Side-chain changes in a minibinder against a bacterial EVE domain-containing protein

The surface that the binder covers on its target, a bacterial EVE domain-containing protein, is a short helical stretch flanked by loops, with exposed hydrocarbon lying among polar and charged groups. The binder, 85 residues long, meets it with its second and third helices. All structures and effects described here come from computation, not from experiment.

Target sequence: MSYWILKSEPTTYSFDNLVKDKKATWDGIRNPQALLHIRSMKKKDLAMIYHSNEGKCIVGLAEIISEPYPDPKLKEAKFAVIDLIPKYRLKKPVTLSEIKANPKLSELKLVRQSRLSVIPVPEAMWYELLKMAGEK

Starting binder sequence: EELTEEEEEEDEAFMERNRAGFMKQIKAQAKKGGLSAMQIVAKAMLKFFEEEYDGDDEAADKFMEKNMDKLMAMFYAMLDEVLNQ

Co-folded model of the target and the binder:
Amino acid sequence: MSYWILKSEPTTYSFDNLVKDKKATWDGIRNPQALLHIRSMKKKDLAMIYHSNEGKCIVGLAEIISEPYPDPKLKEAKFAVIDLIPKYRLKKPVTLSEIKANPKLSELKLVRQSRLSVIPVPEAMWYELLKMAGEK
Amino acid sequence: EELTEEEEEEDEAFMERNRAGFMKQIKAQAKKGGLSAMQIVAKAMLKFFEEEYDGDDEAADKFMEKNMDKLMAMFYAMLDEVLNQ
Repeated sequence: MSYWILKSEPTTYSFDNLVKDKKATWDGIRNPQALLHIRSMKKKDLAMIYHSNEGKCIVGLAEIISEPYPDPKLKEAKFAVIDLIPKYRLKKPVTLSEIKANPKLSELKLVRQSRLSVIPVPEAMWYELLKMAGEK
Repeated sequence: EELTEEEEEEDEAFMERNRAGFMKQIKAQAKKGGLSAMQIVAKAMLKFFEEEYDGDDEAADKFMEKNMDKLMAMFYAMLDEVLNQ
């Protein structure tokens, strides 16, 4: 089981949209490194949804429910997607400022690679983020 | 940005020099079972650059980003060799 952060602009697709839809295909990723991470995902992996731009916070959890597959809407097989469902909204959002201020998270790629939209999260940092969100 | 011919040659030499290391990771991921070709290639590449790349994580990520198309082509070709054995 692996842990992820997925970035989304809330005006384009928010966690509330995901909750309302009950399921989404996480598509539109063009960055080669982000696509490499998508291709390495498995069913039952967990993801935190991070609202970029005006939000700048982690707001909720989702579960990966498919293996990675080529985006059926695009001709090129290199554009991989996965399907996910919402799990729950965090008790309190975890802001980027709080993450940057936490020395246990200094090496998190959310901090180190601000342009990466699919971010691997080491297990220890995953539980630290949950603690910050009031989830233990 | 723009790769020089010297940088491109150095990167290609690195990839050729490390073909055996790439193959080792592909075989390890393929042996696990239950993974698609896409997952095997992605996991093998990530594992190699995490464990066997001699630079730091940032350097490894930049190398993969610069050379992704070539690396993907090499890894799929090597996986095909493994699966046709």

Each mutant is built on the running best, initially the starting design, and compared with it.

The first mutant combines Ala42→Val and Leu46→Val in helix 2, and the predicted verdict is strongly destabilizing for binding. The binder's Ala42 rests on target Arg39 and Ser40, and its Leu46 on target Leu36 and His37. The mutant cannot be placed reliably on the target. Valine is bulkier than alanine, shorter than leucine and less suited to a helix than either, so either mutation could be responsible.

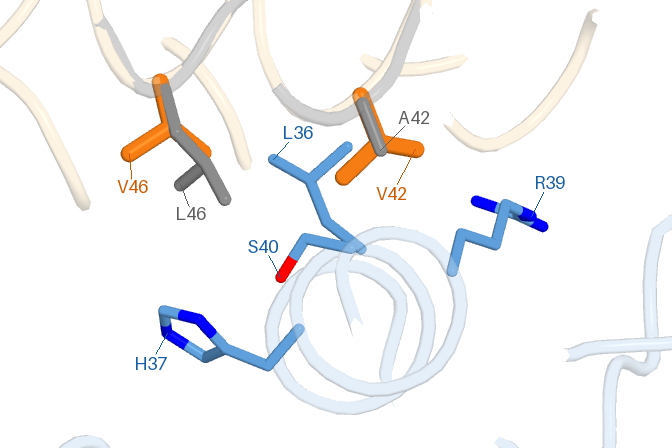
Ala42→Val and Leu46→Val laid onto the earlier pose beside target Leu36, His37, Arg39 and Ser40, with old side chains gray, new ones orange and target residues blue. Here and below, any dashes link polar atoms that lie close in one sampled model; a bond that most other predictions lack is treated as absent in the text.

Were the binder to take on Ala30→Val, the expected result would be essentially no change in binding. Neither side chain makes lasting contact with the target from this site in helix 1, which probably explains the indifference.

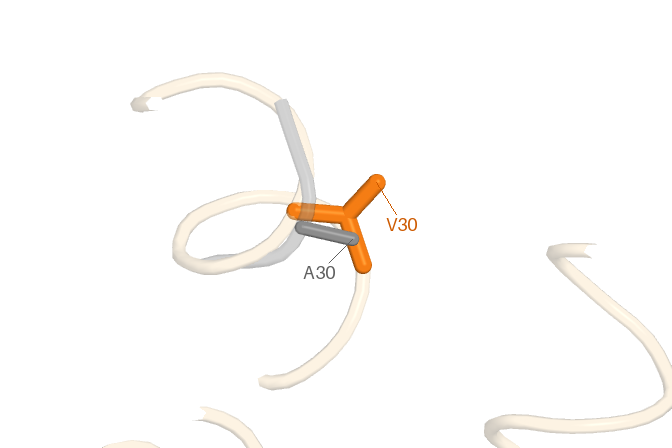
Ala30→Val, with no target residue near enough to be drawn.

Lys43→Tyr with Met72→Ile yields a binder predicted to grip the target far less firmly. Lys43, in helix 2, hydrogen-bonds to the backbone of target Ser40 and lies against target Lys42, while Met72, in helix 3, touches target Arg39. Both flexible chains give way to stiffer ones and no dependable pose remains, but their effects cannot be separated.

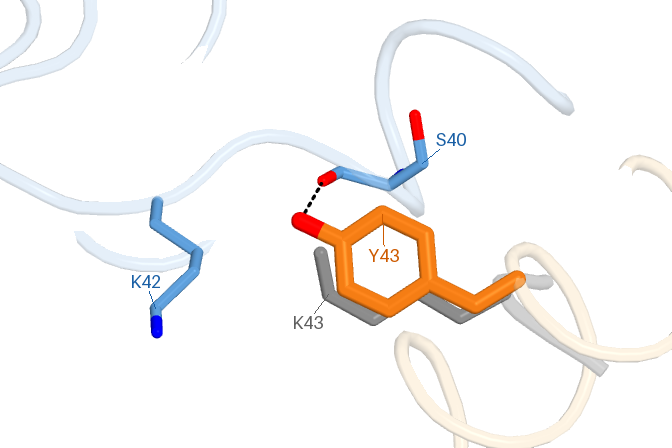
Lys43→Tyr beside target Ser40 and Lys42.

For Ala42→Ser, the model expects binding to fall. The serine touches target Leu36 and Arg39, whereas alanine touches Arg39 and Ser40. Although some contacts form elsewhere, the binder's Leu35 leaves target Lys42, and its Met38 leaves target Tyr69 and Pro70. A hydroxyl that finds no partner across the interface may be costly in so close a fit.

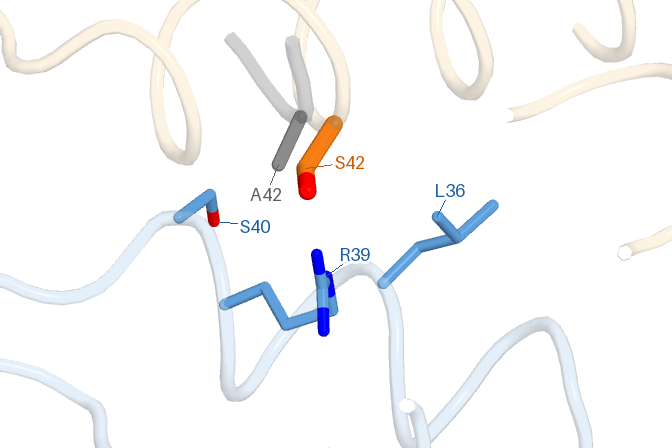
Ala42→Ser among target Leu36, Arg39 and Ser40.

Should Met38→Gln be adopted in helix 2, the target is predicted to be held more tightly. Methionine spreads over target Arg39, Pro68, Tyr69, Pro70 and Ala80. Glutamine keeps only Arg39 and Pro68, but its amide hydrogen-bonds to the arginine. The pose shifts, bringing the binder's Ala42 against target Leu36 and moving its Gln39 from bonds with target Met41 and Glu67 to the backbone of Ser40. The new bond and seating plausibly outweigh the lost packing, and this mutant becomes the running best.

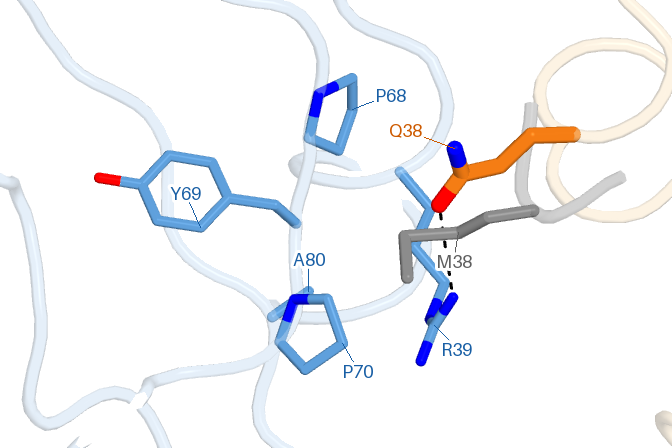
Met38→Gln with target Arg39, Pro68, Tyr69, Pro70 and Ala80.

The pairing of Glu50→Met and Asp61→Met is computed to be severely destabilizing for binding. In the running best, Glu50 of helix 2 forms a salt bridge with target Lys109, and Asp61 of helix 3 hydrogen-bonds to target Asn31 and Gln33. Methionine can stand in for neither carboxylate, a likely reason why the mutant finds no settled position.

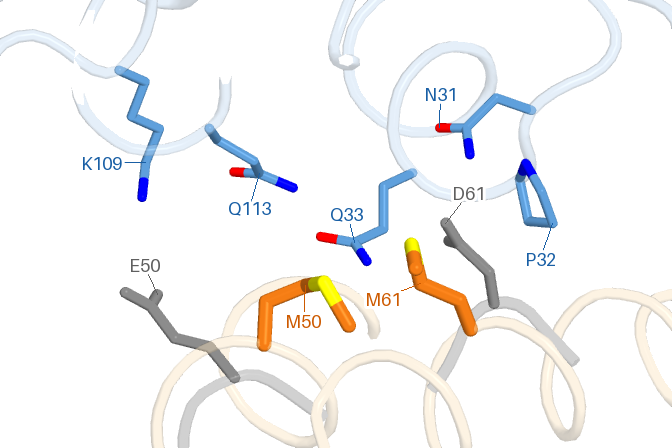
Glu50→Met and Asp61→Met laid onto the earlier pose near target Asn31, Pro32, Gln33, Lys109 and Gln113.

Were the binder to acquire Glu50→Phe and Met68→Tyr, predicted binding would be about the same. Phe50 gives up the salt bridge and leans on target Gln33. In helix 3, Tyr68 trades methionine's contact with target Leu36 for a hydrogen bond to target Arg39 and packing against target Lys78. Gains and losses may cancel, and neither mutation is carried forward.

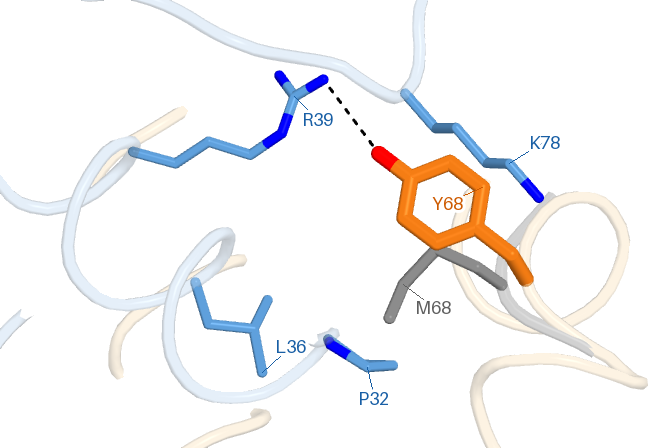
Met68→Tyr with target Pro32, Leu36, Arg39 and Lys78.

Lys43→Ala together with Leu46→Phe gives a binder with a much weaker predicted grip. Lys43 now lies on target Ser40, and Leu46 sits among target Gln33, Leu36 and His37. Shortening the former may remove support and a ring at the latter may crowd the target helix, but without a trustworthy pose both remain conjecture.

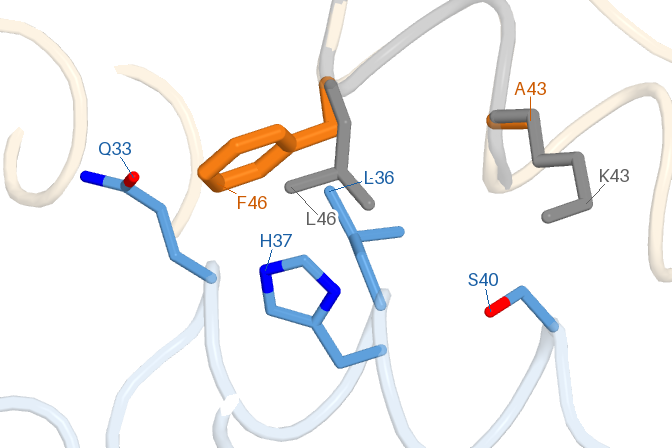
Lys43→Ala and Leu46→Phe laid onto the earlier pose by target Gln33, Leu36, His37 and Ser40.

For Glu65→Met in helix 3, the model expects binding to fall steeply. The glutamate only grazes target Pro32, and methionine packs against it. Meanwhile the binder's Asp57 loses its hydrogen bond to target Gln113, and its Asp61 no longer packs against target Gln33. The neighbouring polar contacts seem disturbed, though these changes hardly explain so large a loss.

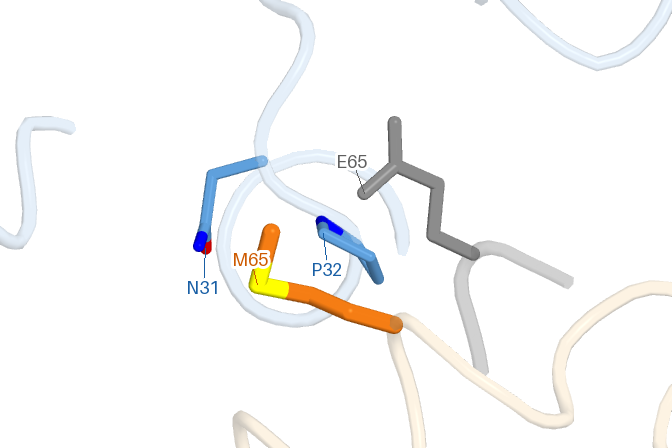
Glu65→Met beside target Asn31 and Pro32.

Should Gln39→Asn and Glu65→Gln be introduced, the target is expected to be held more weakly. The shorter Asn39 in helix 2 bonds to the backbone of target Arg39 and Met41 instead of Ser40, and Gln65 settles on target Pro32. Despite new hydrogen bonds nearby, the binder's Glu50 loses its salt bridge, its Leu46 leaves target Gln33 and its Asp61 leaves target Pro32. Position 65 again loses its charge, but the asparagine may equally be the cause.

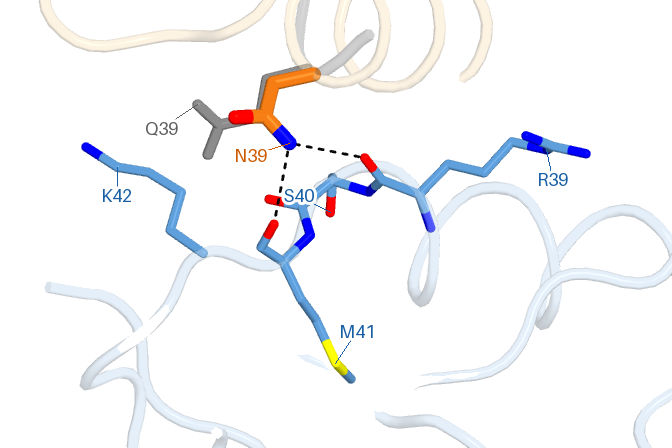
Gln39→Asn with target Arg39, Ser40, Met41 and Lys42.

The mutation Met72→Leu is predicted to be stabilizing for binding. Leucine lies against target Arg39 as methionine does, and the binder's Met68 now reaches target Lys78, although its Asp69 comes close to the like charge of target Glu76. A less flexible side chain that suits a helix may pack on the arginine's hydrocarbon stem at lower cost. This mutant becomes the running best.

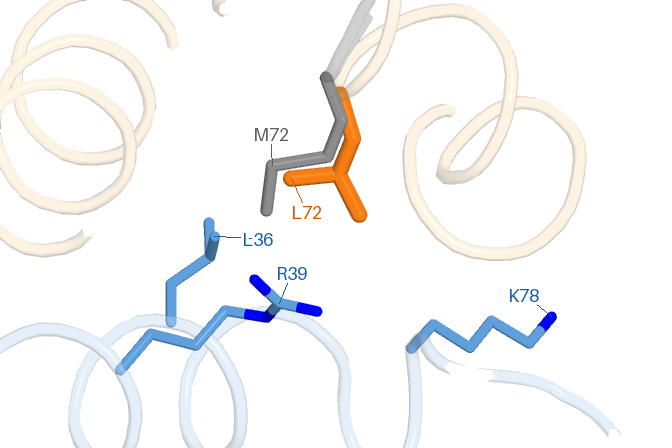
Met72→Leu with target Leu36, Arg39 and Lys78.

Were the binder to take on Gln39→Ala and Met64→Leu, the modelled result would be improved binding. Ala39 still touches target Ser40 but cannot bond to its backbone. In helix 3, Met64 lies on target Pro32 and Gln33, whereas Leu64 lies on Pro32 and Leu36, a better hydrophobic match. This mutant alone cannot divide the credit, and both mutations pass into the running best.

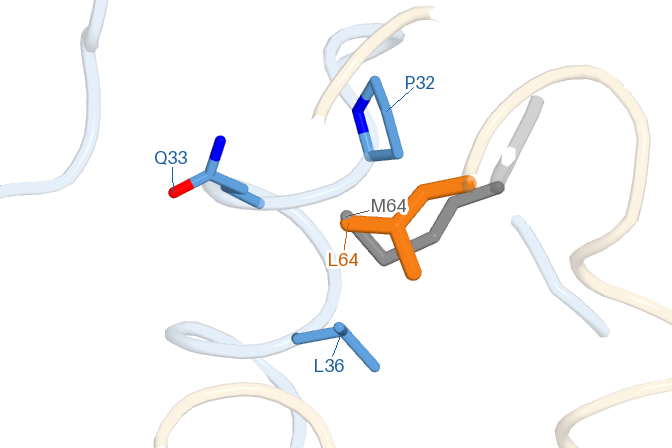
Met64→Leu with target Pro32, Gln33 and Leu36.

Glu50→His yields a binder expected to grip the target less firmly. The salt bridge to target Lys109 disappears, and histidine makes no persistent contact in its place. The bridge therefore seems useful, though the earlier mutant carrying Phe50 and Tyr68 suggests that new contacts can offset its loss.

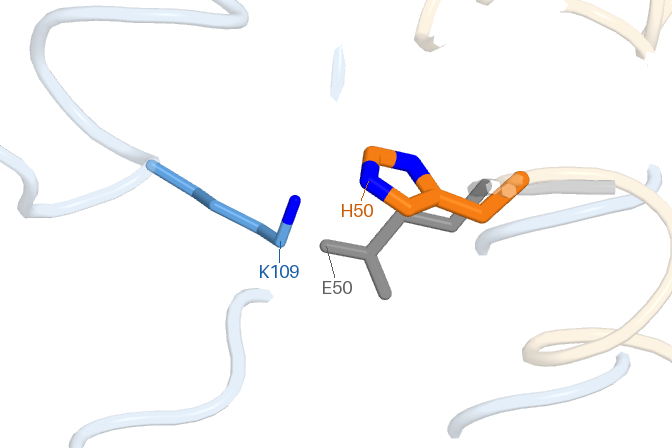
Glu50→His near target Lys109.

For Ala39→Gln, the model expects binding to hold. The restored glutamine regains its hydrogen bond to the backbone of target Ser40 without evident benefit, so Ala39 stays. Because this reversal leaves Leu64 in place, it points to the leucine as the source of that pair's gain.

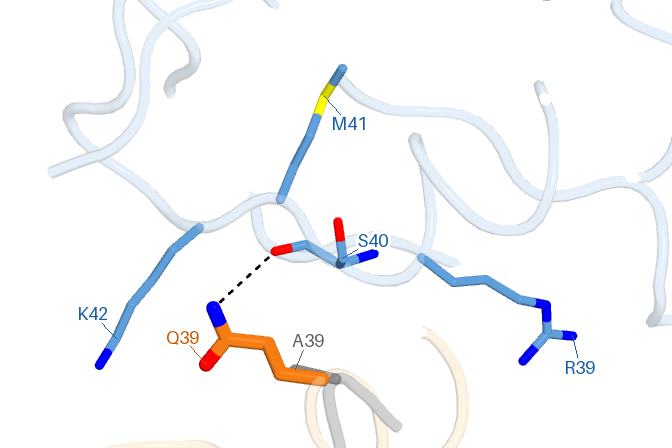
Ala39→Gln with target Arg39, Ser40, Met41 and Lys42.

Should Asp61→Ala be adopted, the target is predicted to be held far more weakly. The aspartate bonds to target Asn31 and Gln33 while lying against Pro32, and with only a methyl group in its place no credible pose is found. Made alone, this mutation suggests that the carboxylate anchors helix 3 at the start of the target helix.

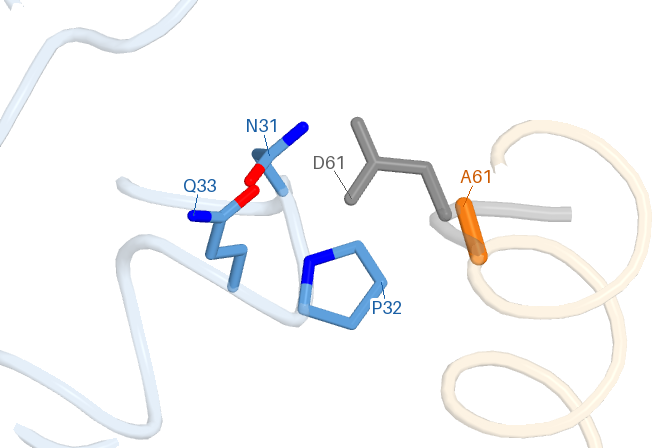
Asp61→Ala with target Asn31, Pro32 and Gln33.

Combining Ala42→Tyr with Asp61→Phe is computed to be heavily destabilizing for binding. The binder's Ala42 fits against target Leu36, Arg39 and Ser40, probably leaving little room for a ring, and Phe61 cannot make the aspartate's hydrogen bonds. The mutant has no reliable placement, which losing Asp61 could explain by itself.

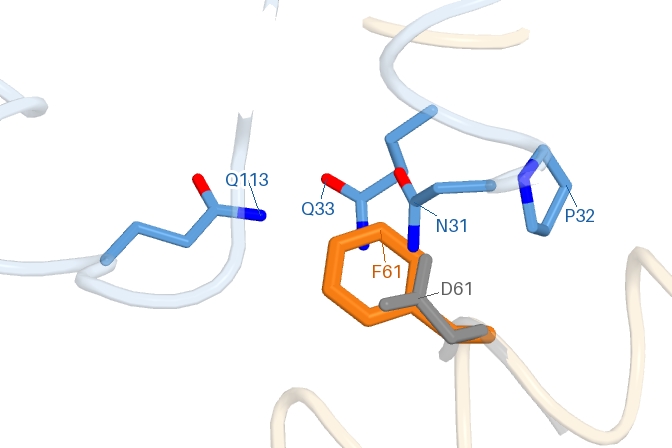
Asp61→Phe laid onto the earlier pose by target Asn31, Pro32, Gln33 and Gln113.

The best design overall carries Met38→Gln, Gln39→Ala, Met64→Leu and Met72→Leu. Its interface is modelled with confidence, and its predicted binding is far better than that of the start.

Final binder sequence: EELTEEEEEEDEAFMERNRAGFMKQIKAQAKKGGLSAQAIVAKAMLKFFEEEYDGDDEAADKFLEKNMDKLLAMFYAMLDEVLNQ

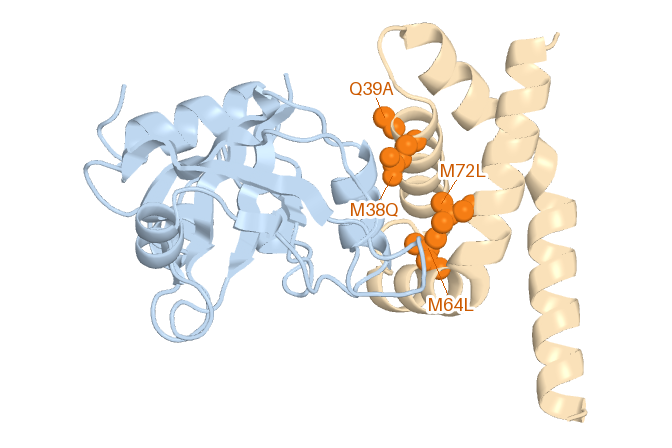
The final complex, with the target pale blue, the binder pale orange and the side chains that differ from the start as orange spheres.

Against this target, the predictions favor a hydrophobic centre with polar anchors around it. Target Pro32 and Leu36 are covered by the binder's Met45, Leu46, Leu64 and Met68, with small, nonpolar Ala42 at the closest fit. Target Arg39 suits both a hydrogen-bonding amide at binder position 38 and a leucine at 72. On the polar side, the predictions favor Asp61 above all, facing target Asn31 and Gln33, along with Glu50 opposite target Lys109, while Asp57 bonds to target Gln113. Binder position 39 accepts alanine or glutamine, and position 30 alanine or valine.

The changes to avoid are removing the carboxylate at binder position 61, putting serine at 42 or methionine at 65, and giving up the salt bridge at 50 with nothing in return. Larger residues at 42 and replacements of Lys43 or Leu46 also fare badly in the predictions, although that evidence comes only from double mutants.